Side-chain replacements in a minibinder against a Shewanella periplasmic protein

The target was a periplasmic protein from Shewanella.

Target sequence: MIKKHILLALIVAYSSQSYATIINAETFKNLDYKSAVTTAHTLYKNNEGIMIKVLPDRIVATFSDGNSSSVAIPKDQFFLSIAPYINSSHPCTNHVLTGCTGEIINQTMKVVMIDTDTGETLIDKKMTTQRDGFIDFWVPKDKNLAFNIYYEAKDGSKRVAREVLSTFNNDRTCITTMKLIES

Starting binder sequence: NSSSLHFSEFDVFMIMLMMAVLEDVNPEFDSKLEEFKRKVAGTDDDKELDKILKDFIKWLKKEYNKYLDSQ

Computed backbone of the complex, before any changes:
């Protein structure tokens, strides 16, 4: 048990560097699935040898001592991370939240996502690429989803990337195939 | 015992995680942390310190959960 005065001191002296040292297999396994992702994002540029990878059914952390732990993803959900690109991308299959890097950082794009079976629009909003160049999505499992991503580049060119992405047990959680083509 | 303000190692981890996330995404975080520091520095009373800490943690949880729900 941690005494109040210790916690007060930690909050007053808070830094993002000191926080990373308390992440371990025990603390990670007790996280909810969304907090497993936000934990990974806090480590993007300072992972301390921690690798956090998203599989179709779980989020796995591997620590520098060789220990690992995981957090289950709800059976009806699938995590997709998409890095739209203009010039270059890198191949990936399972998203490594702590290591994967996309080209277009901190830029707002319009995202439309349609369930191909029903024709229902499930996403139609502006979303912003993170500092790692990705946009993250919690989407329905066992679907074929039509993604259309619209971006106006700084030069005024209007671009679109289109892809049908599937969310079954063997599908990719990391999408670097969506090239933004001038429209 | 909720009145004694004992925290598990996981509780401390969660508080630090919420601060790390909100520092990045919440425009009010810096001012809220400064308010917390000023209040802590302004008292030696144990009951006042308990309230200051509880209020800050309550604010962290509220804003963090709002952020998670938006994801």
């Amino acid at each position: 048990m941690i005494k109040k005065h210790i916690l007060l001191a930690l909050i007053v002296a808070y830094s993002s560097q000191s926080y990373a040292t308390i992440i371990n297999a025990e603390t990670f396994k007790n996280l909810d699935y969304k907090s497993a992702v936000t934990t990974a994002h806090t480590l993007y540029k300072n992972n301390e040898g921690i690798m956090i990878k998203v599989l179709p059914d779980r989020i796995v952390a591997t620590f520098s001592d060789g220990n690992s732990s995981s957090v289950a993803i709800p059976k009806d959900q699938f995590f997709l991370s998409i890095a739209p690109y203009i010039n270059s991308s890198h191949p990936c299959t399972n998203h490594v939240l702590t290591g994967c890097t996309g080209e277009i950082i901190n830029q707002t794009m319009k995202v439309v996502m349609i369930d191909t079976d029903t024709g229902e629009t499930l996403i139609d909003k502006k979303m912003t690429t993170q500092r790692d160049g990705f946009i993250d999505f919690w989407v329905p499992k066992d679907k074929n989803l039509a993604f259309n991503i619209y971006y106006e580049a700084k030069d005024g060119s209007k671009r679109v990337a289109r892809e049908v992405l599937s969310t079954f047990n063997n599908d990719r959680t990391c999408i670097t195939t969506m090239k933004l083509i001038e429209s | 015992n909720s009145s004694s303000l004992h925290f598990s190692e996981f509780d401390v981890f969660m508080i630090m995680l919420m601060m790390a996330v909100l520092e990045d995404v919440n425009p009010e975080f810096d001012s809220k942390l400064e308010e917390f520091k000023r209040k802590v520095a302004g008292t030696d009373d144990d009951k006042e310190l308990d309230k200051i800490l509880k209020d800050f943690i309550k604010w962290l949880k509220k804003e963090y959960n709002k952020y998670l729900d938006s994801q």

All structures and binding effects described here were computed, and none was measured.

Trial 1 introduced F7I, F13W, F56Y and Y64T into the starting binder, the initial reference, and predicted binding was much weaker. Binder F7 had lain against target K4 and L7, F13 against target Y19, I22, I23, T27 and L31, and F56 against target I11, while Y64 had hydrogen-bonded to target S35 and T38. The variant could not be placed reliably on the target, so the loss could not be traced to any one aromatic position.

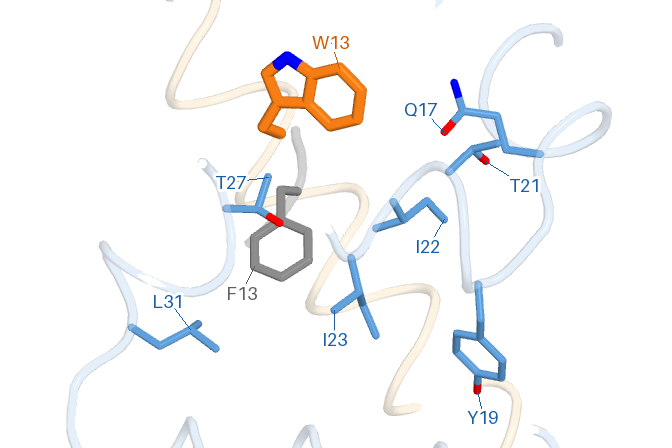
Binder F13W near target Y19, I22, I23, T27 and L31, with the old side chain in gray, the new one in orange and target residues in blue. The close-ups each come from a single predicted structure, whose polar contacts are dashed; some don't hold up in repeat predictions, and the text doesn't count them.

Trial 2 tested D50E, which left predicted affinity essentially unchanged. In the binder's third helix, both acids formed a salt bridge with target K4, suggesting that charge mattered more than length. The hydrogen bond from the backbone of binder A20 to target Y14 disappeared without evident cost. The reference was retained.

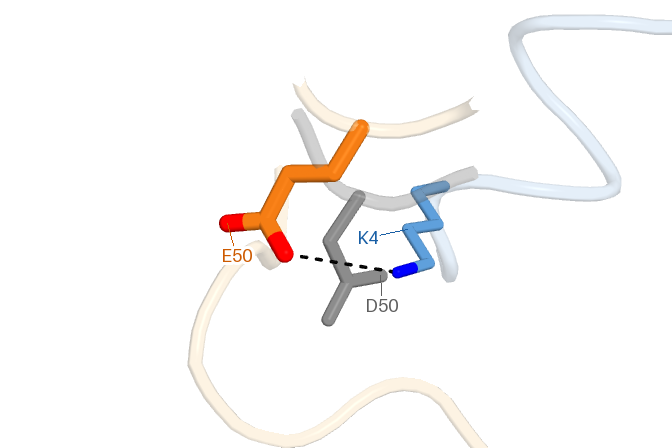
Binder D50E beside target K4.

Trial 3 combined L17S and E23M in the first helix, and the predicted effect was negative. Binder L17 had packed against target Y19 and T39, and serine hydrogen-bonded to both. Methionine at position 23 rested against target Y14 but could not reproduce the glutamate's hydrogen bond. Either that missing bond or the smaller nonpolar surface at position 17 may have been responsible.

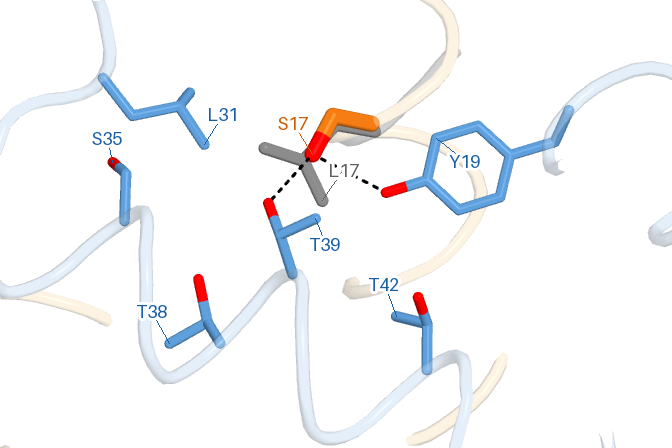
Binder L17S among target Y19, L31, S35, T38, T39 and T42.

In trial 4, A20R and L33Y produced a predicted gain. Binder A20 had contacted target Y14, Y19 and T42. Arginine lay along these and reached target S16, although it brought its positive charge close to target R131. In the second helix, binder L33 had only grazed target I11, whereas tyrosine packed against it and hydrogen-bonded to the backbone of target I11 and V12. A ring tipped with a hydroxyl plausibly suited this mix of nonpolar and backbone groups, but neither replacement was tested alone. Both entered the reference.

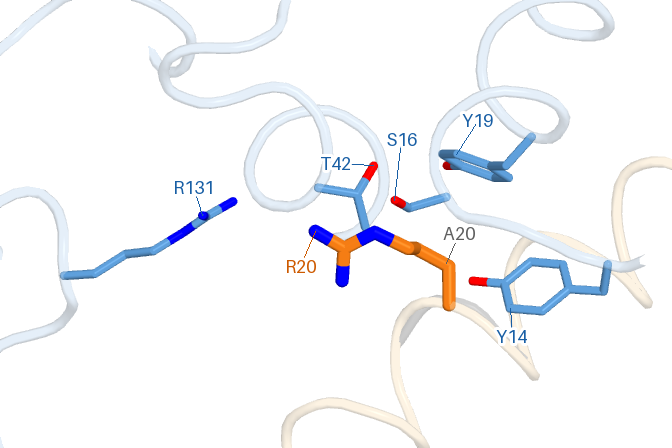
Binder A20R with target Y14, S16, Y19, T42 and R131.

Trial 5 made the single replacement F10L, and the modelled interaction got weaker. Near the start of the binder's first helix, the phenyl ring had covered target T27, N30 and L31. Leucine reached only N30, so the cost probably came from reduced packing.

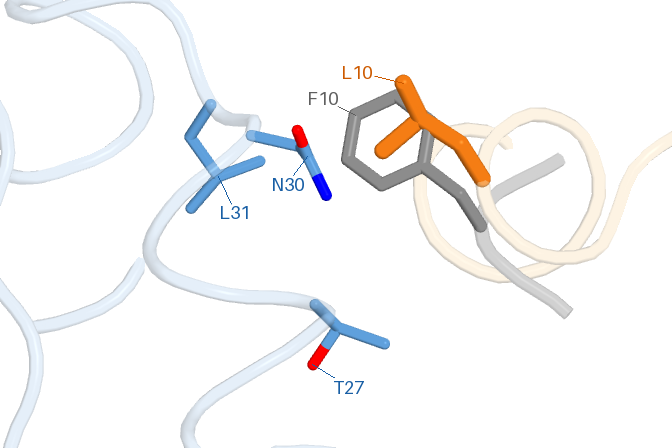
Binder F10L facing target T27, N30 and L31.

Trial 6 brought together S8R, F10I, E23Y and L68V, with a large predicted loss. Binder S8 had brushed target M1 and I2, while arginine found no lasting partner. Isoleucine at position 10 kept target T27 and N30 but not L31, and tyrosine at position 23 gave up the hydrogen bond to target Y14. Valine at position 68 still met target K34. The binder also shifted, breaking the backbone pairing of its F7 with target I2, and these effects could not be separated.

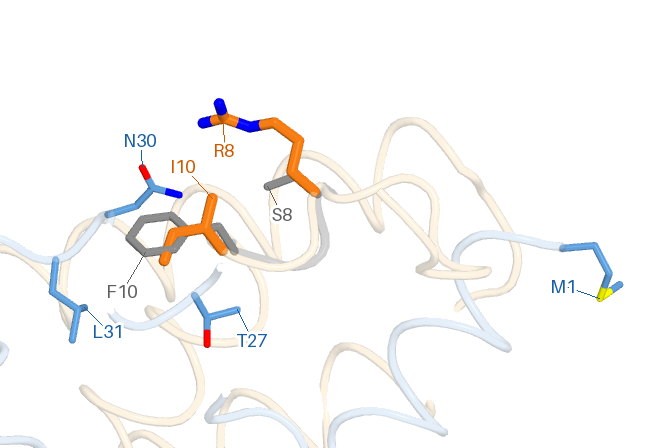
Binder F10I and S8R with target M1, T27, N30 and L31.

With R20E and L68Y in trial 7, predicted affinity was far lower. Binder R20 had spanned target Y14, S16, Y19 and T42, and L68, late in the third helix, had leaned on target K34. An acid at position 20 might have been expected to complement target R131, but no dependable binding arrangement emerged, leaving the cause unresolved.

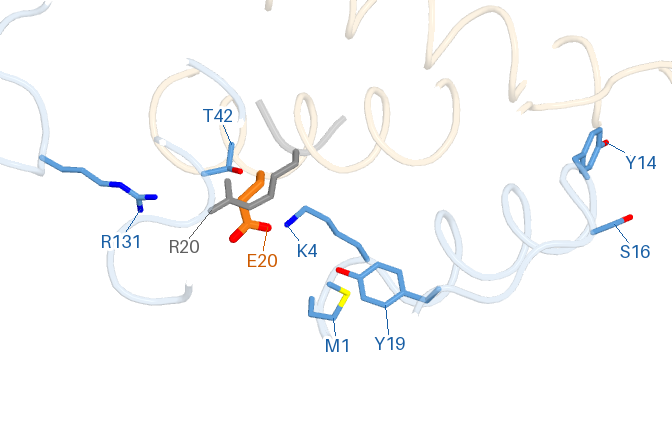
Binder R20E with target Y14, S16, Y19, T42 and R131.

Trial 8 paired R20P with D50N, and predicted binding became much weaker. Proline still touched target Y14, Y19 and T42, but it lacks the amide hydrogen needed within a helix and may have strained the binder. At position 50, neutral asparagine lost the salt bridge to target K4 and instead contacted target M1 and the backbone of I2. Either change could have contributed.

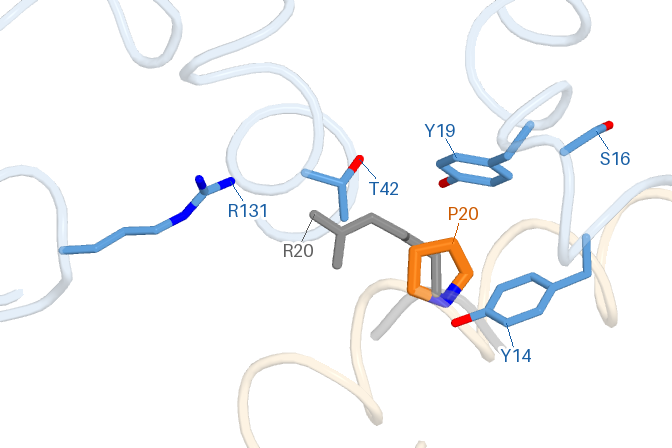
Binder R20P with target Y14, S16, Y19, T42 and R131.

Trial 9 comprised E9L, M19W, R20N and Y64S, and the predicted effect was strongly negative. Binder E9 and Y64 had hydrogen-bonded to target N24 and S35, respectively, and M19 had nestled against target I11 and Y14, next to the contacts of binder R20. Tryptophan may have crowded that site, and the other replacements may have removed useful contacts, but the modelled complex was too uncertain to tell.

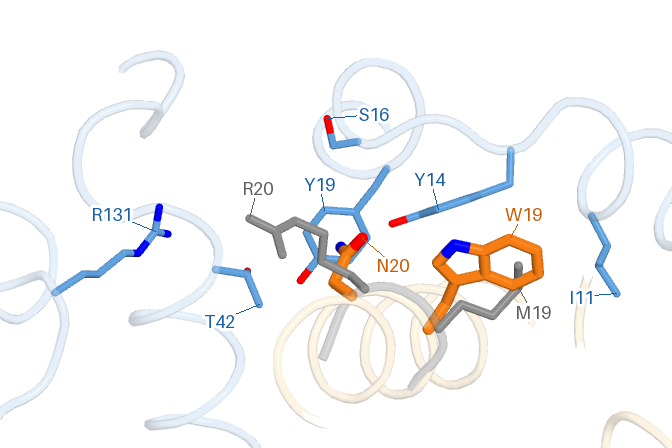
Binder R20N and M19W, laid onto the earlier design's pose, with target I11, Y14, S16, Y19, T42 and R131.

Trial 10 tested L17R and Q71D, giving a large predicted loss. Binder position 17 left target Y19 and T39, and arginine instead met target L43, the backbone of N46 and, through a salt bridge, E48. The binder's terminal residue traded glancing contact with target K34 and W138 for equally light contact with K45. Binder F10 moved to target S35, T38 and T39, suggesting a displaced helix for which the new salt bridge did not compensate.

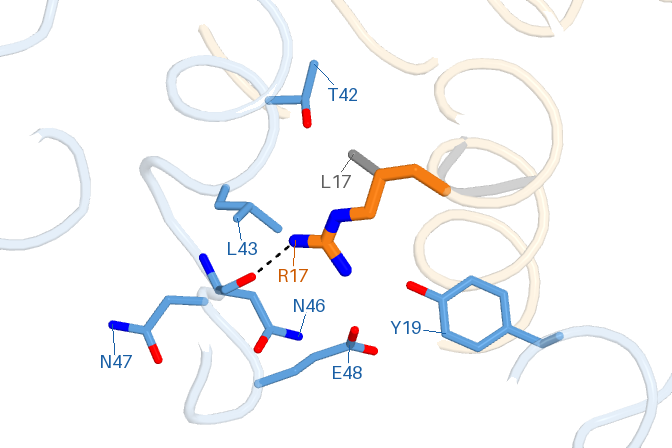
Binder L17R, with the old binder laid onto the new pose, near target Y19, T42, L43, N46, N47 and E48.

In trial 11, S2P made no appreciable difference to predicted binding. Neither serine nor proline in the binder's N-terminal loop engaged the target persistently, which probably explained the tolerance. The reference stayed the same.

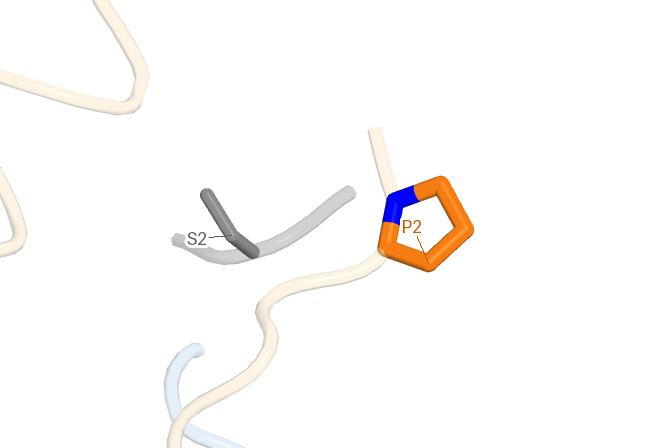
Binder S2P, with the old binder laid onto the new pose and no target residue close enough to be drawn.

Trial 12 combined F10T and V21L, and predicted affinity was lower. Threonine at binder position 10 only skimmed target N30 and lost T27 and L31, while leucine at position 21 contacted target T38 as valine had. By analogy with trial 5, removal of the ring was the likelier cause.

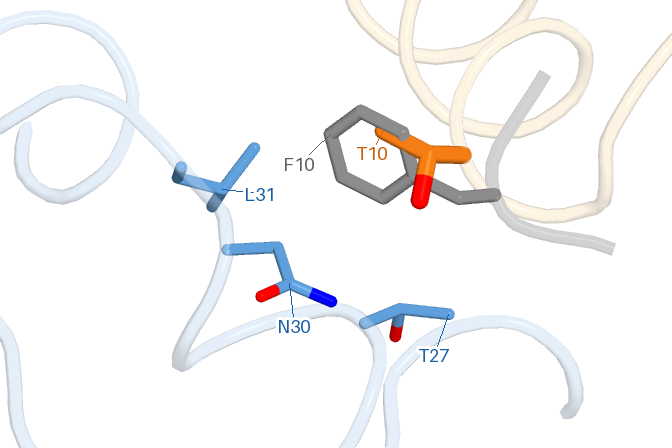
Binder F10T facing target T27, N30 and L31.

Trial 13 placed D46Y and F56V in the third helix, and the predicted effect was about neutral. Binder D46 had held target K4 through a salt bridge and a backbone hydrogen bond, whereas tyrosine merely brushed target K3. Valine at position 56 no longer reached target I11. The binder shifted and its F7 lost the backbone pairing with target I2, but new packing, including binder F13 on target T39 and I15 on target L10, may have offset these losses. The variant was not adopted.

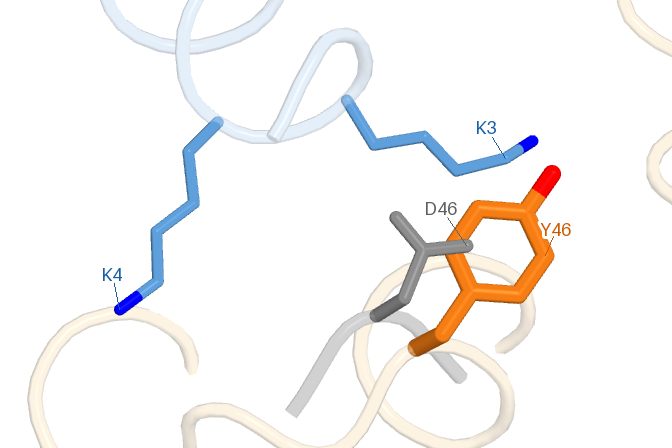
Binder D46Y beside target K3 and K4.

Trial 14 introduced H6Y, F10L, I15V and L49E, and the modelled interaction got stronger. In the N-terminal loop, binder Y6 kept the histidine's contact with target M1 and added K3. Binder E49 preserved the leucine's packing on target L8 while forming a salt bridge to K4, and V15 touched target L7 and I11 as isoleucine had. Binder L10 again reached only target N30. Because F10L alone had been unfavorable, the benefit probably came from the other replacements, with Y6 and E49 the most evident candidates. All four were carried into the new reference.

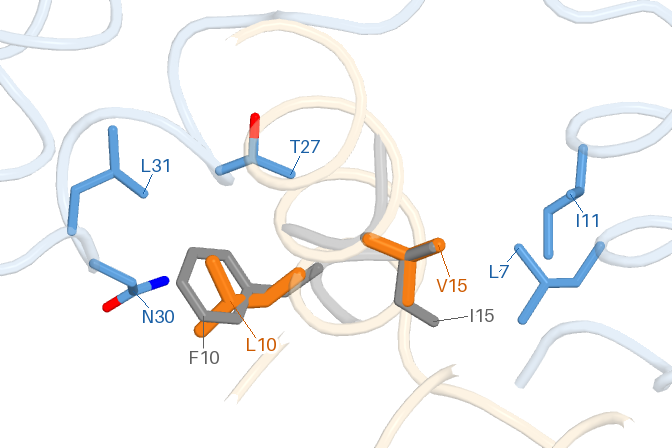
Binder F10L and I15V with target L7, I11, T27, N30 and L31.

Trial 15 made the replacement E23D, and predicted binding was stronger. Aspartate kept the hydrogen bond to target Y14 and also packed against that residue. The shorter, less flexible acid may have held the tyrosine more snugly, although contacts changed elsewhere along the first helix too, with binder M16 regaining target I11 and losing I22. This variant became the reference.

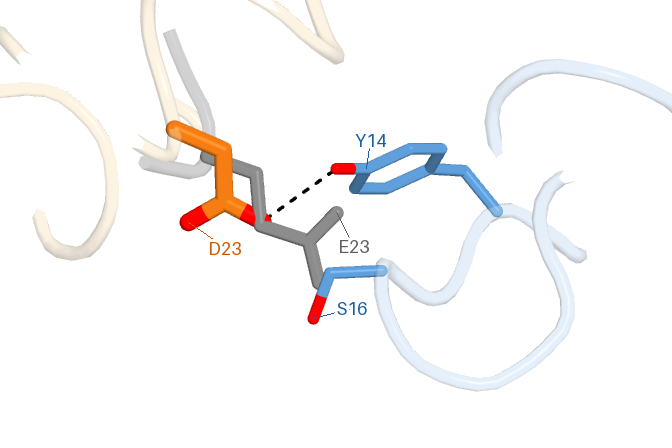
Binder E23D beside target Y14 and S16.

In trial 16, F36K led to a predicted loss. From the second helix, binder F36 had packed against target L8 and I11, whereas lysine made no stable contact. A charged side chain was probably a poor match for this hydrophobic face of the target helix.

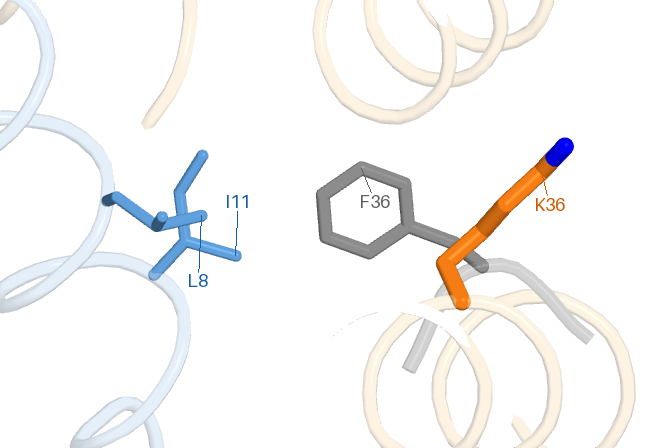
Binder F36K facing target L8 and I11.

Trial 17 combined F29R, Y33A, F36M and E49L, and predicted affinity was much lower. Arginine at position 29 lost the ring's contact with target Y14. Alanine at position 33 gave up packing on target I11 and Y14 and hydrogen bonds to the backbone of I11, V12 and Y14. Leucine at position 49 engaged neither target K4 nor L8. Only methionine at position 36 kept its predecessor's partners, target L8 and I11, so the other replacements seemed likelier causes.

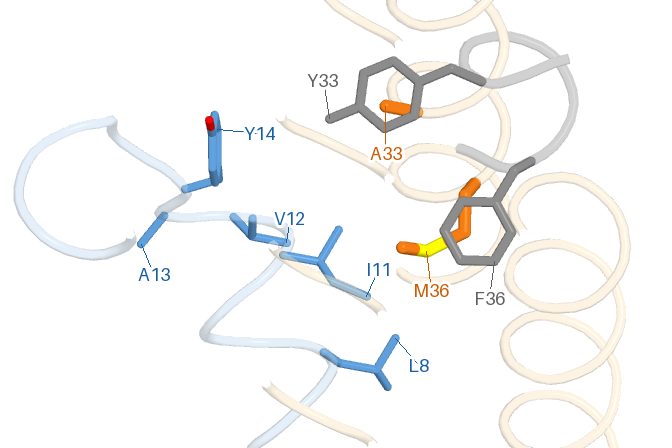
Binder Y33A and F36M with target L8, I11, V12, A13 and Y14.

The best design overall came from trial 15 and carried H6Y, F10L, I15V, A20R, E23D, L33Y and L49E. Its interface was modelled with confidence, and its predicted binding was much stronger than that of the starting binder.

Final binder sequence: NSSSLYFSELDVFMVMLMMRVLDDVNPEFDSKYEEFKRKVAGTDDDKEEDKILKDFIKWLKKEYNKYLDSQ

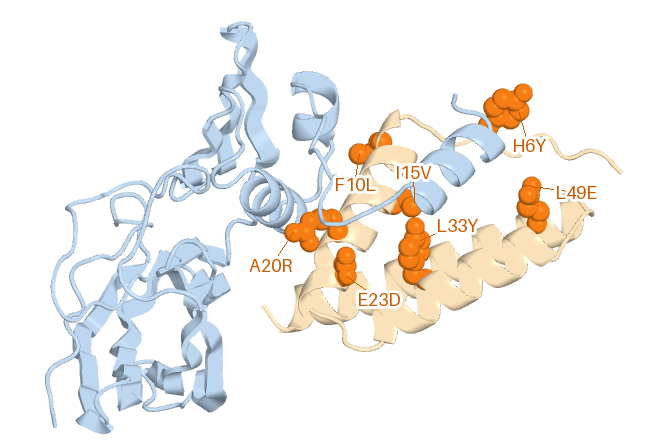
The whole final complex, with the target in pale blue, the binder in pale orange and side chains that differ from the start as orange spheres.

Overall, the predictions favored a hydrophobic binder surface, formed by F7, V12, V15, M16, M19, F36 and L53, around the target helix bearing L7, L8, L10 and I11. Polar partners lined its edges: binder acids at 46, 49 and 50 met target K4, although D46 appeared dispensable, while aspartate at 23 was preferred to glutamate beside target Y14. Binder Y33 bonded to the nearby target backbone and, like Y6 and R20, arrived in a favorable combination. Binder F13 covered the target patch around I22, I23 and L31, and Y64 and L68 contacted target K34, S35 and T38, though their individual contributions were not isolated. At binder position 10, phenylalanine was favored over leucine in the only direct comparison, despite the final sequence. The predictions argued against lysine at 36 and, less certainly because other replacements accompanied them, against removing the rings at 29 and 33, losing the acid at 23 or 50, or placing serine or arginine at 17 and proline, glutamate or asparagine at 20.